The target is Cts2N, a type VI secretion system protein from Enterobacteriaceae. The sequence used here may represent just one domain.

Target sequence: MDITSVVIDVAQDANDNAPVAVDIVAISDPILIAQIQSLSAEQWFNAKPQFLRDAPNALHIWSLELVPGSHFVSETNPLKGLSADAILLFARYRSEGEHRLRLDETTSLHLLLMTNDIALAPEQGR

Starting sequence of the 87-residue minibinder: MELEELKSPRDAIRYLAEFLSELRKARDREERREALERLTKLKRQFRRYSGFSKRDIRRLKRIAEKFGADFGYRKGRYSLVIFREDR

Folding the sequences together gives this model.
Amino acid sequence: MDITSVVIDVAQDANDNAPVAVDIVAISDPILIAQIQSLSAEQWFNAKPQFLRDAPNALHIWSLELVPGSHFVSETNPLKGLSADAILLFARYRSEGEHRLRLDETTSLHLLLMTNDIALAPEQGR
Amino acid sequence: MELEELKSPRDAIRYLAEFLSELRKARDREERREALERLTKLKRQFRRYSGFSKRDIRRLKRIAEKFGADFGYRKGRYSLVIFREDR
């Protein structure tokens, strides 16, 4: 896991004015990567309890719930230093969409939680 | 507890502590949803309320930390994020 800093900006009207659940999932098993990497956020959150029961040591998850309009900044995260072959982010929106990002080589995460979907902010400074 | 319009920093502190306690004690999805809804409404009221001192903000942050959350104020924006679930 290479992520060292995290910024999350949440639109005031995100997710029909409801909190957004975000999971950042570090996966160290190629079979699990194949199963999880194509899930929508809805499918991930529905299947998450079963994945944790079946493979508790191959998944490490940082779970957040962000209230609309929030601006979150962290220079630490619970996944720092973990060995992982894939890093996925899921955001549970009510609207249709994959709501998924792959972050395998990201070091500075700047996530936008827009009205109905997520995006990475353009990088500042090189 | 019903959320009324904020009249003092003490009200904000009391509501934040109560609603985060409700969230922590929630035993099913409906109770959790209700607590999160109350927290969302409370945060919206912070935008309308202008009487917080820096000391009040620090106290709100300490309360949030007690219940596994992060409360913040930066560049005119109030922030509320709940940590951990499912562990």

The site centres on the target stretch from Trp62 to Phe72, two strands joined by a loop at Val67 and Pro68. The binder's second strand pairs with the backbone of target Ser63, Glu65 and Val67, and its second helix lies alongside. All structures and binding outcomes here come from computation, and none has been measured.

Each mutant is made from, and compared with, the parent sequence, meaning the best design so far.

## Mutant 1: E4K/D86Y

Introducing E4K/D86Y into the binder lowers its predicted affinity. Binder Asp86, in the tail after the second strand, forms a salt bridge with target Lys48, although it also lies near the target's negative Asp23. Tyrosine gives up that bridge and rests against target Trp62 and Pro78. Binder position 4 makes no lasting contact in either form, so the lost charge pair is the likelier cause.

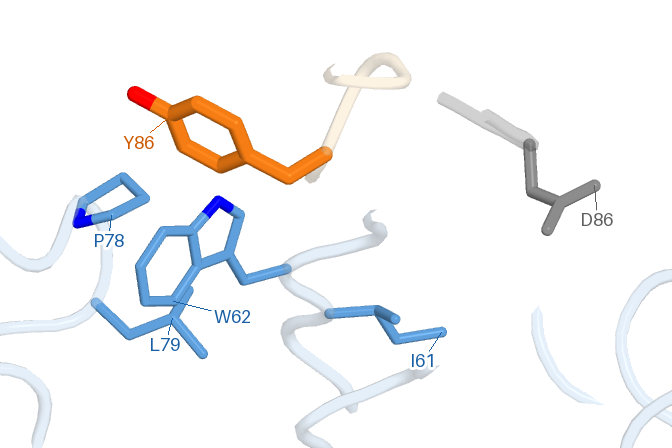
D86Y near target Ile61, Trp62 and Pro78, with the old binder laid onto the new pose, the old side chain gray, the new one orange and target residues blue. Each close-up shows one of several predicted models, with close polar atoms joined by dashes; the description keeps to bonds found in a majority of the models.

## Mutant 2: R77G/E85A

The R77G/E85A change seems to hurt modelled binding. Arg77, on the binder's second strand, pairs with target Asp9 and hydrogen-bonds to the backbone of target Val10, Gly69 and Ser70. Glycine keeps none of this and may also loosen the strand. Binder position 85 stays out of the interface, which points toward the arginine as the important loss.

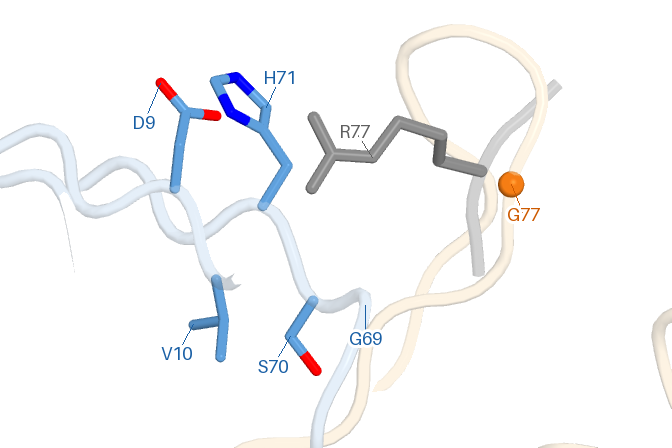
R77G beside target Asp9, Val10, Gly69 and Ser70.

## Mutant 3: L36I/V81I

For the L36I/V81I variant, the predicted verdict is a severely impaired binder. In the parent sequence, helix residue Leu36 leans on target Glu65, and strand residue Val81 nestles among target Leu64, Leu66 and Phe72. The mutant cannot be placed reliably on the target. Isoleucine might crowd position 81 or suit the helix less well at 36, but the two effects cannot be separated.

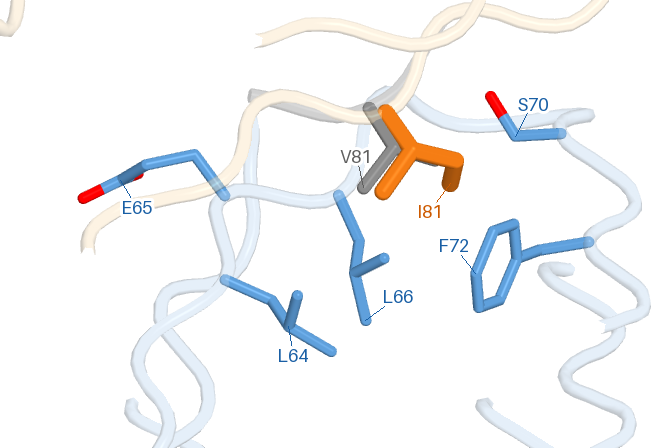
V81I with target Leu64, Leu66 and Phe72.

## Mutant 4: L23A/D86Y

Introducing L23A/D86Y reduces the computed affinity. Binder Tyr86 again trades the salt bridge with target Lys48 for contact with target Trp62 and Pro78. Position 23, in the binder's first helix, does not engage the target before or after. Two setbacks sharing D86Y suggest that aspartate fits better here, though neither tests that swap alone.

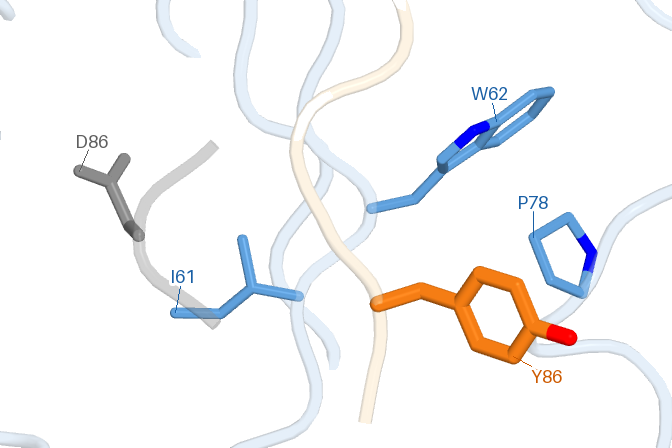
D86Y near target Ile61, Trp62 and Pro78, with the old binder overlaid on the new pose.

## Mutant 5: R47K/V81F

The R47K/V81F change is predicted to hurt badly. Binder Arg47, on the second helix, only grazes target Gln12, whereas binder Val81 sits in the hydrophobic patch of target Leu64, Leu66 and Phe72. Again no dependable bound arrangement emerges. Both larger residues tried at 81 accompany this result, suggesting that space is tight, although each comes with another swap.

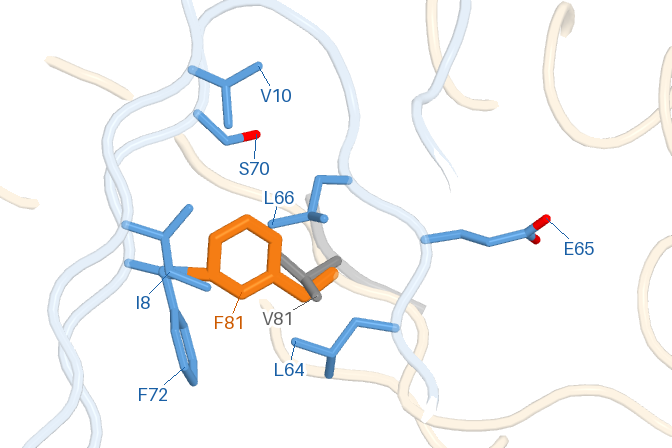
V81F among target residues including Leu64, Leu66 and Phe72.

## Mutant 6: K43V/R87Q

The K43V/R87Q variant is computed to be an improved binder and becomes the parent sequence. Lys43, on the binder's second helix, touches target Val67 and Ser70 and hydrogen-bonds to the backbone of target Pro68. Valine keeps only the Val67 contact, a natural hydrophobic match, while binder Arg47 takes over the bond to Pro68. This division of labour may explain the gain, though the binder's new terminal Gln87, which brushes target Leu52, could contribute.

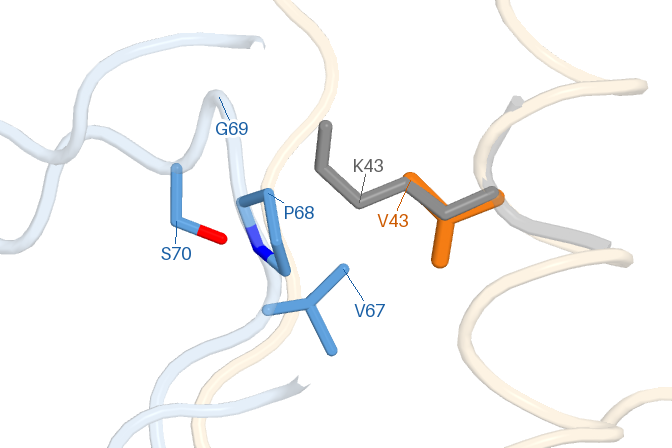
K43V beside target Val67, Pro68, Gly69 and Ser70.

## Mutant 7: R44M/I82V

Introducing R44M/I82V raises the predicted affinity, and both swaps are carried forward. On the binder's second strand, Val82 keeps the backbone hydrogen bond to target Glu65 but sheds isoleucine's packing against it. Helix position 44 moves from a faint contact with target Asn17 to faint ones with Val67 and Pro68.

The new interactions arise elsewhere: binder Glu37 pairs with target Arg94, binder Lys75 pairs with target Asp9, and binder Arg74 bonds to the backbone of target His71. Either swap may let the binder settle more favorably.

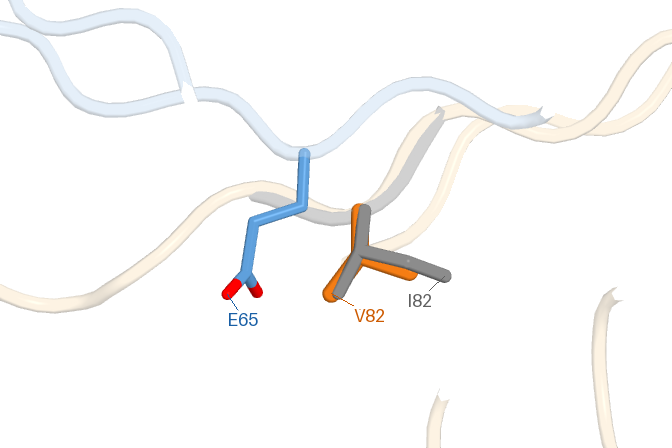
I82V next to target Glu65.

## Mutant 8: Y73I

The Y73I change appears to weaken modelled binding. Neither residue at this position in the binder's first strand holds a contact with the target. Yet neighbouring Arg74 loses its bond to target His71, and binder Thr40 parts from target Pro19. The tyrosine may support the fold that positions these residues.

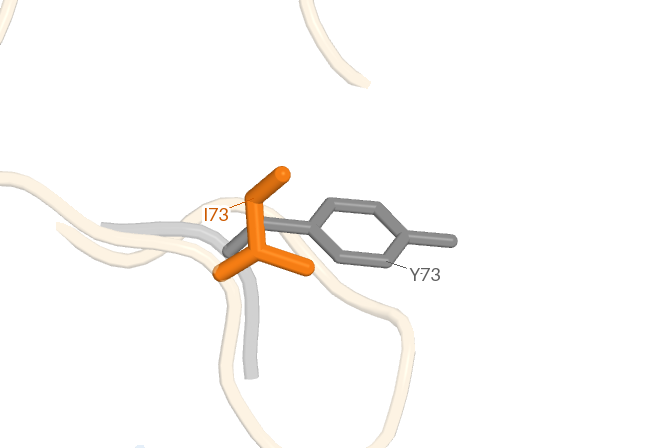
Y73I, with no target residue near enough to draw.

## Mutant 9: F46L

For F46L, the computed verdict is an equivalent binder, so the parent sequence stays. This position in the binder's second helix has no stable target contact with either side chain. The bridge between binder Glu37 and target Arg94 disappears, hinting that it is dispensable.

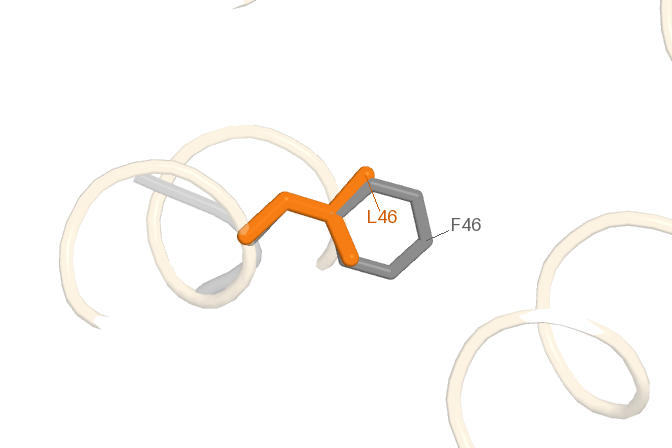
F46L, with no target residue in drawing range.

## Mutant 10: L80H/R84Q

Introducing L80H/R84Q sharply lowers the expected affinity. Both positions lie on the binder's pairing strand. Leu80 packs against target Val67 and shares a backbone hydrogen bond with it, while Arg84 pairs with the backbone of target Ser63 and lies against Glu65.

In the mutant the binder shifts and those backbone bonds vanish. Its His80 meets target Ser70 and Phe72, and its Gln84 meets target Leu64. Side chains appear to help hold the strands in alignment, even though the pairing itself runs through the backbone.

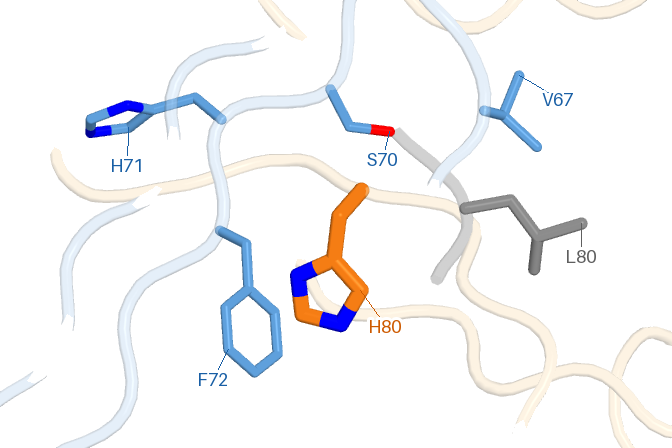
L80H with target Val67, Ser70, His71 and Phe72.

## Mutant 11: R14E/F83P

The R14E/F83P change looks very damaging in the prediction. Binder Phe83 covers target Leu64 and Phe72, whereas proline only skims Ser63 and Leu64. Proline also lacks a backbone NH and fits strands poorly, so both packing and strand shape probably suffer. Position 14, in the binder's first helix, remains off the interface, though an effect of its charge reversal cannot be excluded.

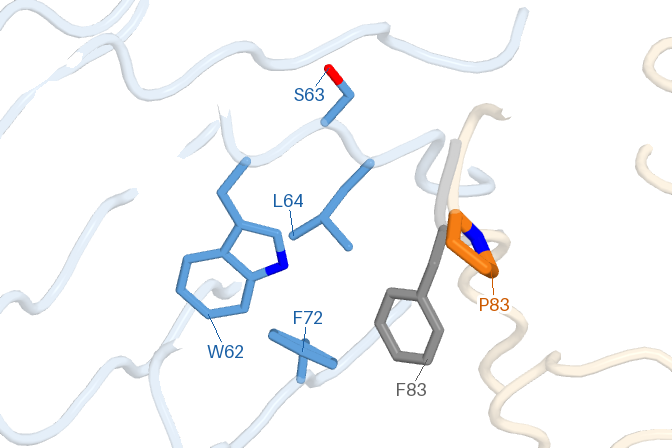
F83P near target Trp62, Ser63, Leu64 and Phe72.

## Mutant 12: R47T/V82A

The R47T/V82A variant is modelled as a greatly impaired binder. Binder Thr47 loses arginine's hold on target Pro68 and Gly69. Binder Ala82 retains the backbone bond to target Glu65, but alanine favors strands less than valine does. Binder Arg74 and Lys75 also lose their bonds to target His71 and Asp9, and either swap could be responsible.

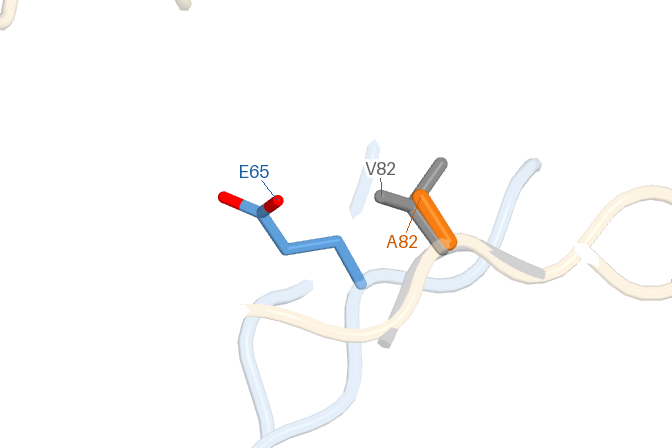
V82A beside target Glu65.

## Mutant 13: R29E

Introducing R29E increases the predicted affinity, giving a new parent sequence. Arg29, on the binder's second helix, hydrogen-bonds to target Asn46 but lies close to the positive target Arg92. Glutamate makes no persistent contact at all. Since this swap stands alone, the gain belongs to it, probably because relief from repulsion outweighs the lost hydrogen bond.

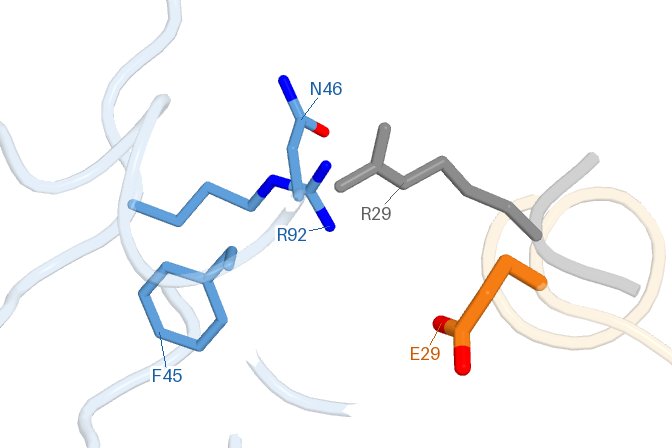
R29E with target Phe45, Asn46 and Arg92.

## Mutant 14: L36F/L80F

The L36F/L80F change seems to hurt computed binding severely. Binder Phe36 keeps leucine's contacts with target Pro19 and Glu65 and adds Val67, while binder Phe80 preserves the packing and backbone bonds of its predecessor. The salt bridge from binder Arg84 to target Glu65 is lost. Two rings may crowd target Val67, but the contacts do not fully explain so large a drop.

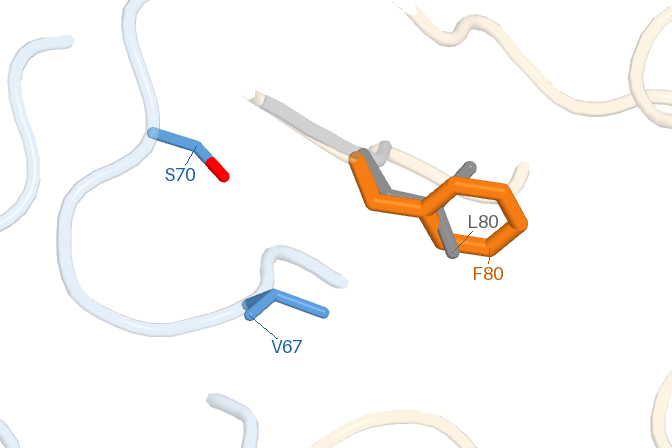
L80F against target Val67 and Ser70.

## Mutant 15: D28T

The predicted verdict on D28T is an equivalent binder, and the swap is not kept. This binder loop position makes no regular target contact as either residue. Binder Leu36 slips away from target Pro19 at no apparent cost.

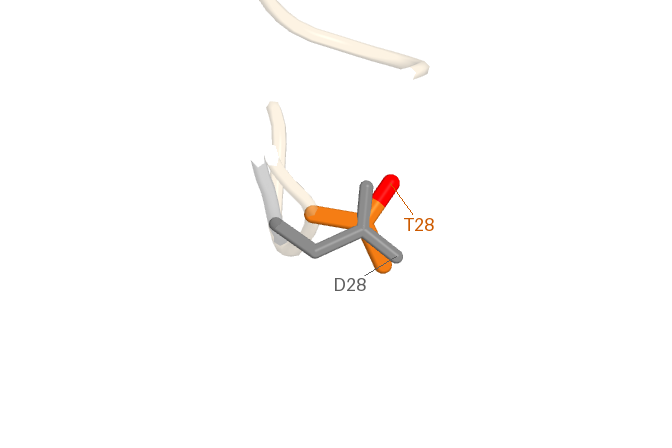
D28T, with no target residue close enough to show.

## Mutant 16: R74E/K75E

Introducing R74E/K75E lowers the modelled affinity. Binder Arg74 and Lys75, where the first strand runs into a loop, both rest on target His71. Arg74 also bonds to its backbone, and Lys75 pairs with target Asp9. The glutamates retain only a glancing contact from position 74 to His71. Negative charge probably suits the neighbourhood of Asp9 poorly.

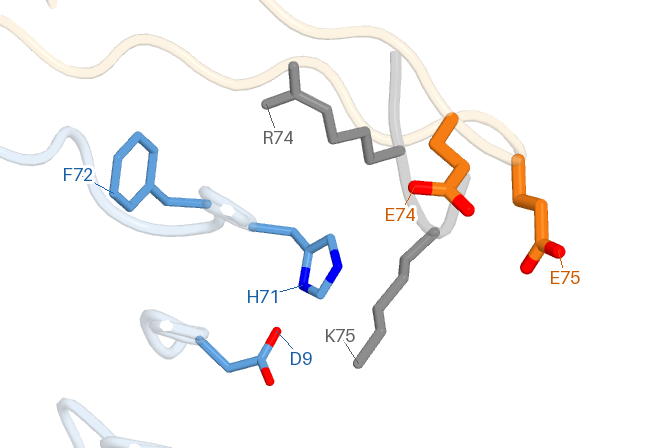
R74E/K75E near target Asp9, His71 and Phe72.

## Mutant 17: L80Y

The L80Y change is expected to weaken binding greatly. Binder Tyr80 abandons leucine's packing and backbone pairing with target Val67 and lies against target Ser70, His71 and Phe72. The binder shifts, separating its Arg32 and Leu36 from target Glu65. This lone swap shows that position 80 is sensitive and, with the histidine and phenylalanine mutants, suggests that rings fit it poorly.

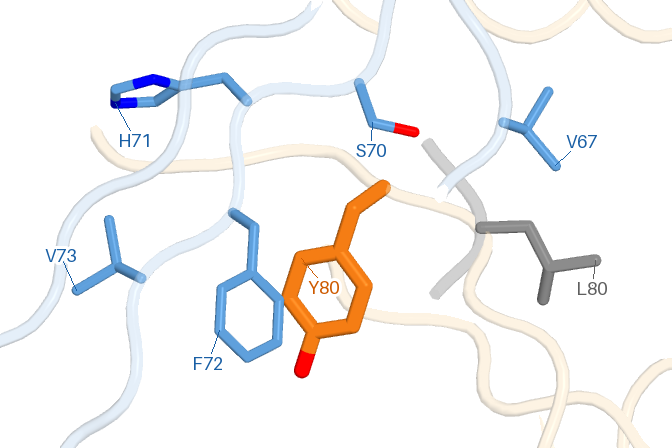
L80Y with target Val67, Ser70, His71 and Phe72.

## Mutant 18: K61A

The K61A variant comes out as an equivalent binder in the prediction, leaving the parent sequence unchanged. Position 61, in the binder's third helix, lies outside the interface in both forms. Binder Leu36 and Thr40 lose contact with target Pro19 and Val67, respectively, without an evident penalty.

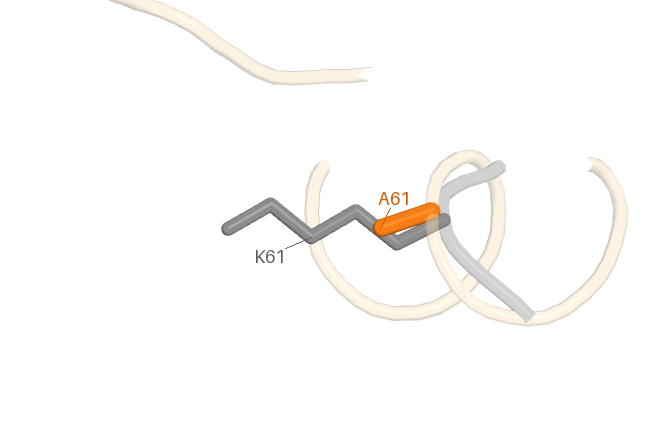
K61A, with no target residue near enough to appear.

## What the target wants from a binder

The best design overall is mutant 13, which carries R29E/K43V/R44M/I82V/R87Q. It is predicted to bind far better than the starting design, with a confidently modelled interface.

Final sequence: MELEELKSPRDAIRYLAEFLSELRKARDEEERREALERLTKLVMQFRRYSGFSKRDIRRLKRIAEKFGADFGYRKGRYSLVVFREDQ

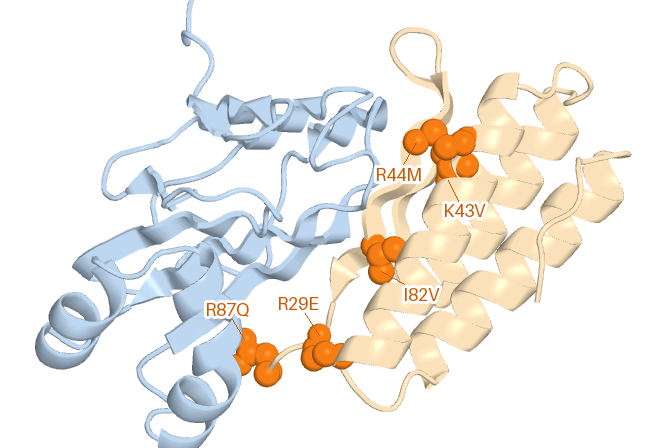
The whole final complex, with the target pale blue, the binder pale orange and side chains that differ from the start as orange spheres.

The predictions favor a binder strand whose positions 80, 82 and 84 pair with the backbone of target Val67, Glu65 and Ser63. The preferred side chains are leucine at 80, valine at 82 and arginine at 84, which bridges to Glu65. Between them, a compact Val81 and an aromatic Phe83 cover the target's hydrophobic patch of Leu64, Leu66 and Phe72. On the binder's second helix, the favored arrangement has Leu36 against target Glu65, a small hydrophobic residue at 43 against target Val67, and Arg47 reaching the backbone of target Pro68.

Around this core, the predictions favor complementary charge: positive binder residues at 74, 75 and 77 toward the target's Asp9 and His71 region, Arg32 opposite target Glu65, Asp86 opposite target Lys48, and glutamate over arginine at 29, near target Arg92.

They disfavor rings at binder position 80, larger residues at 81, proline at 83 and isoleucine in place of Tyr73. Of these, only L80Y and Y73I are tested alone, and the other warnings are inferred from paired swaps.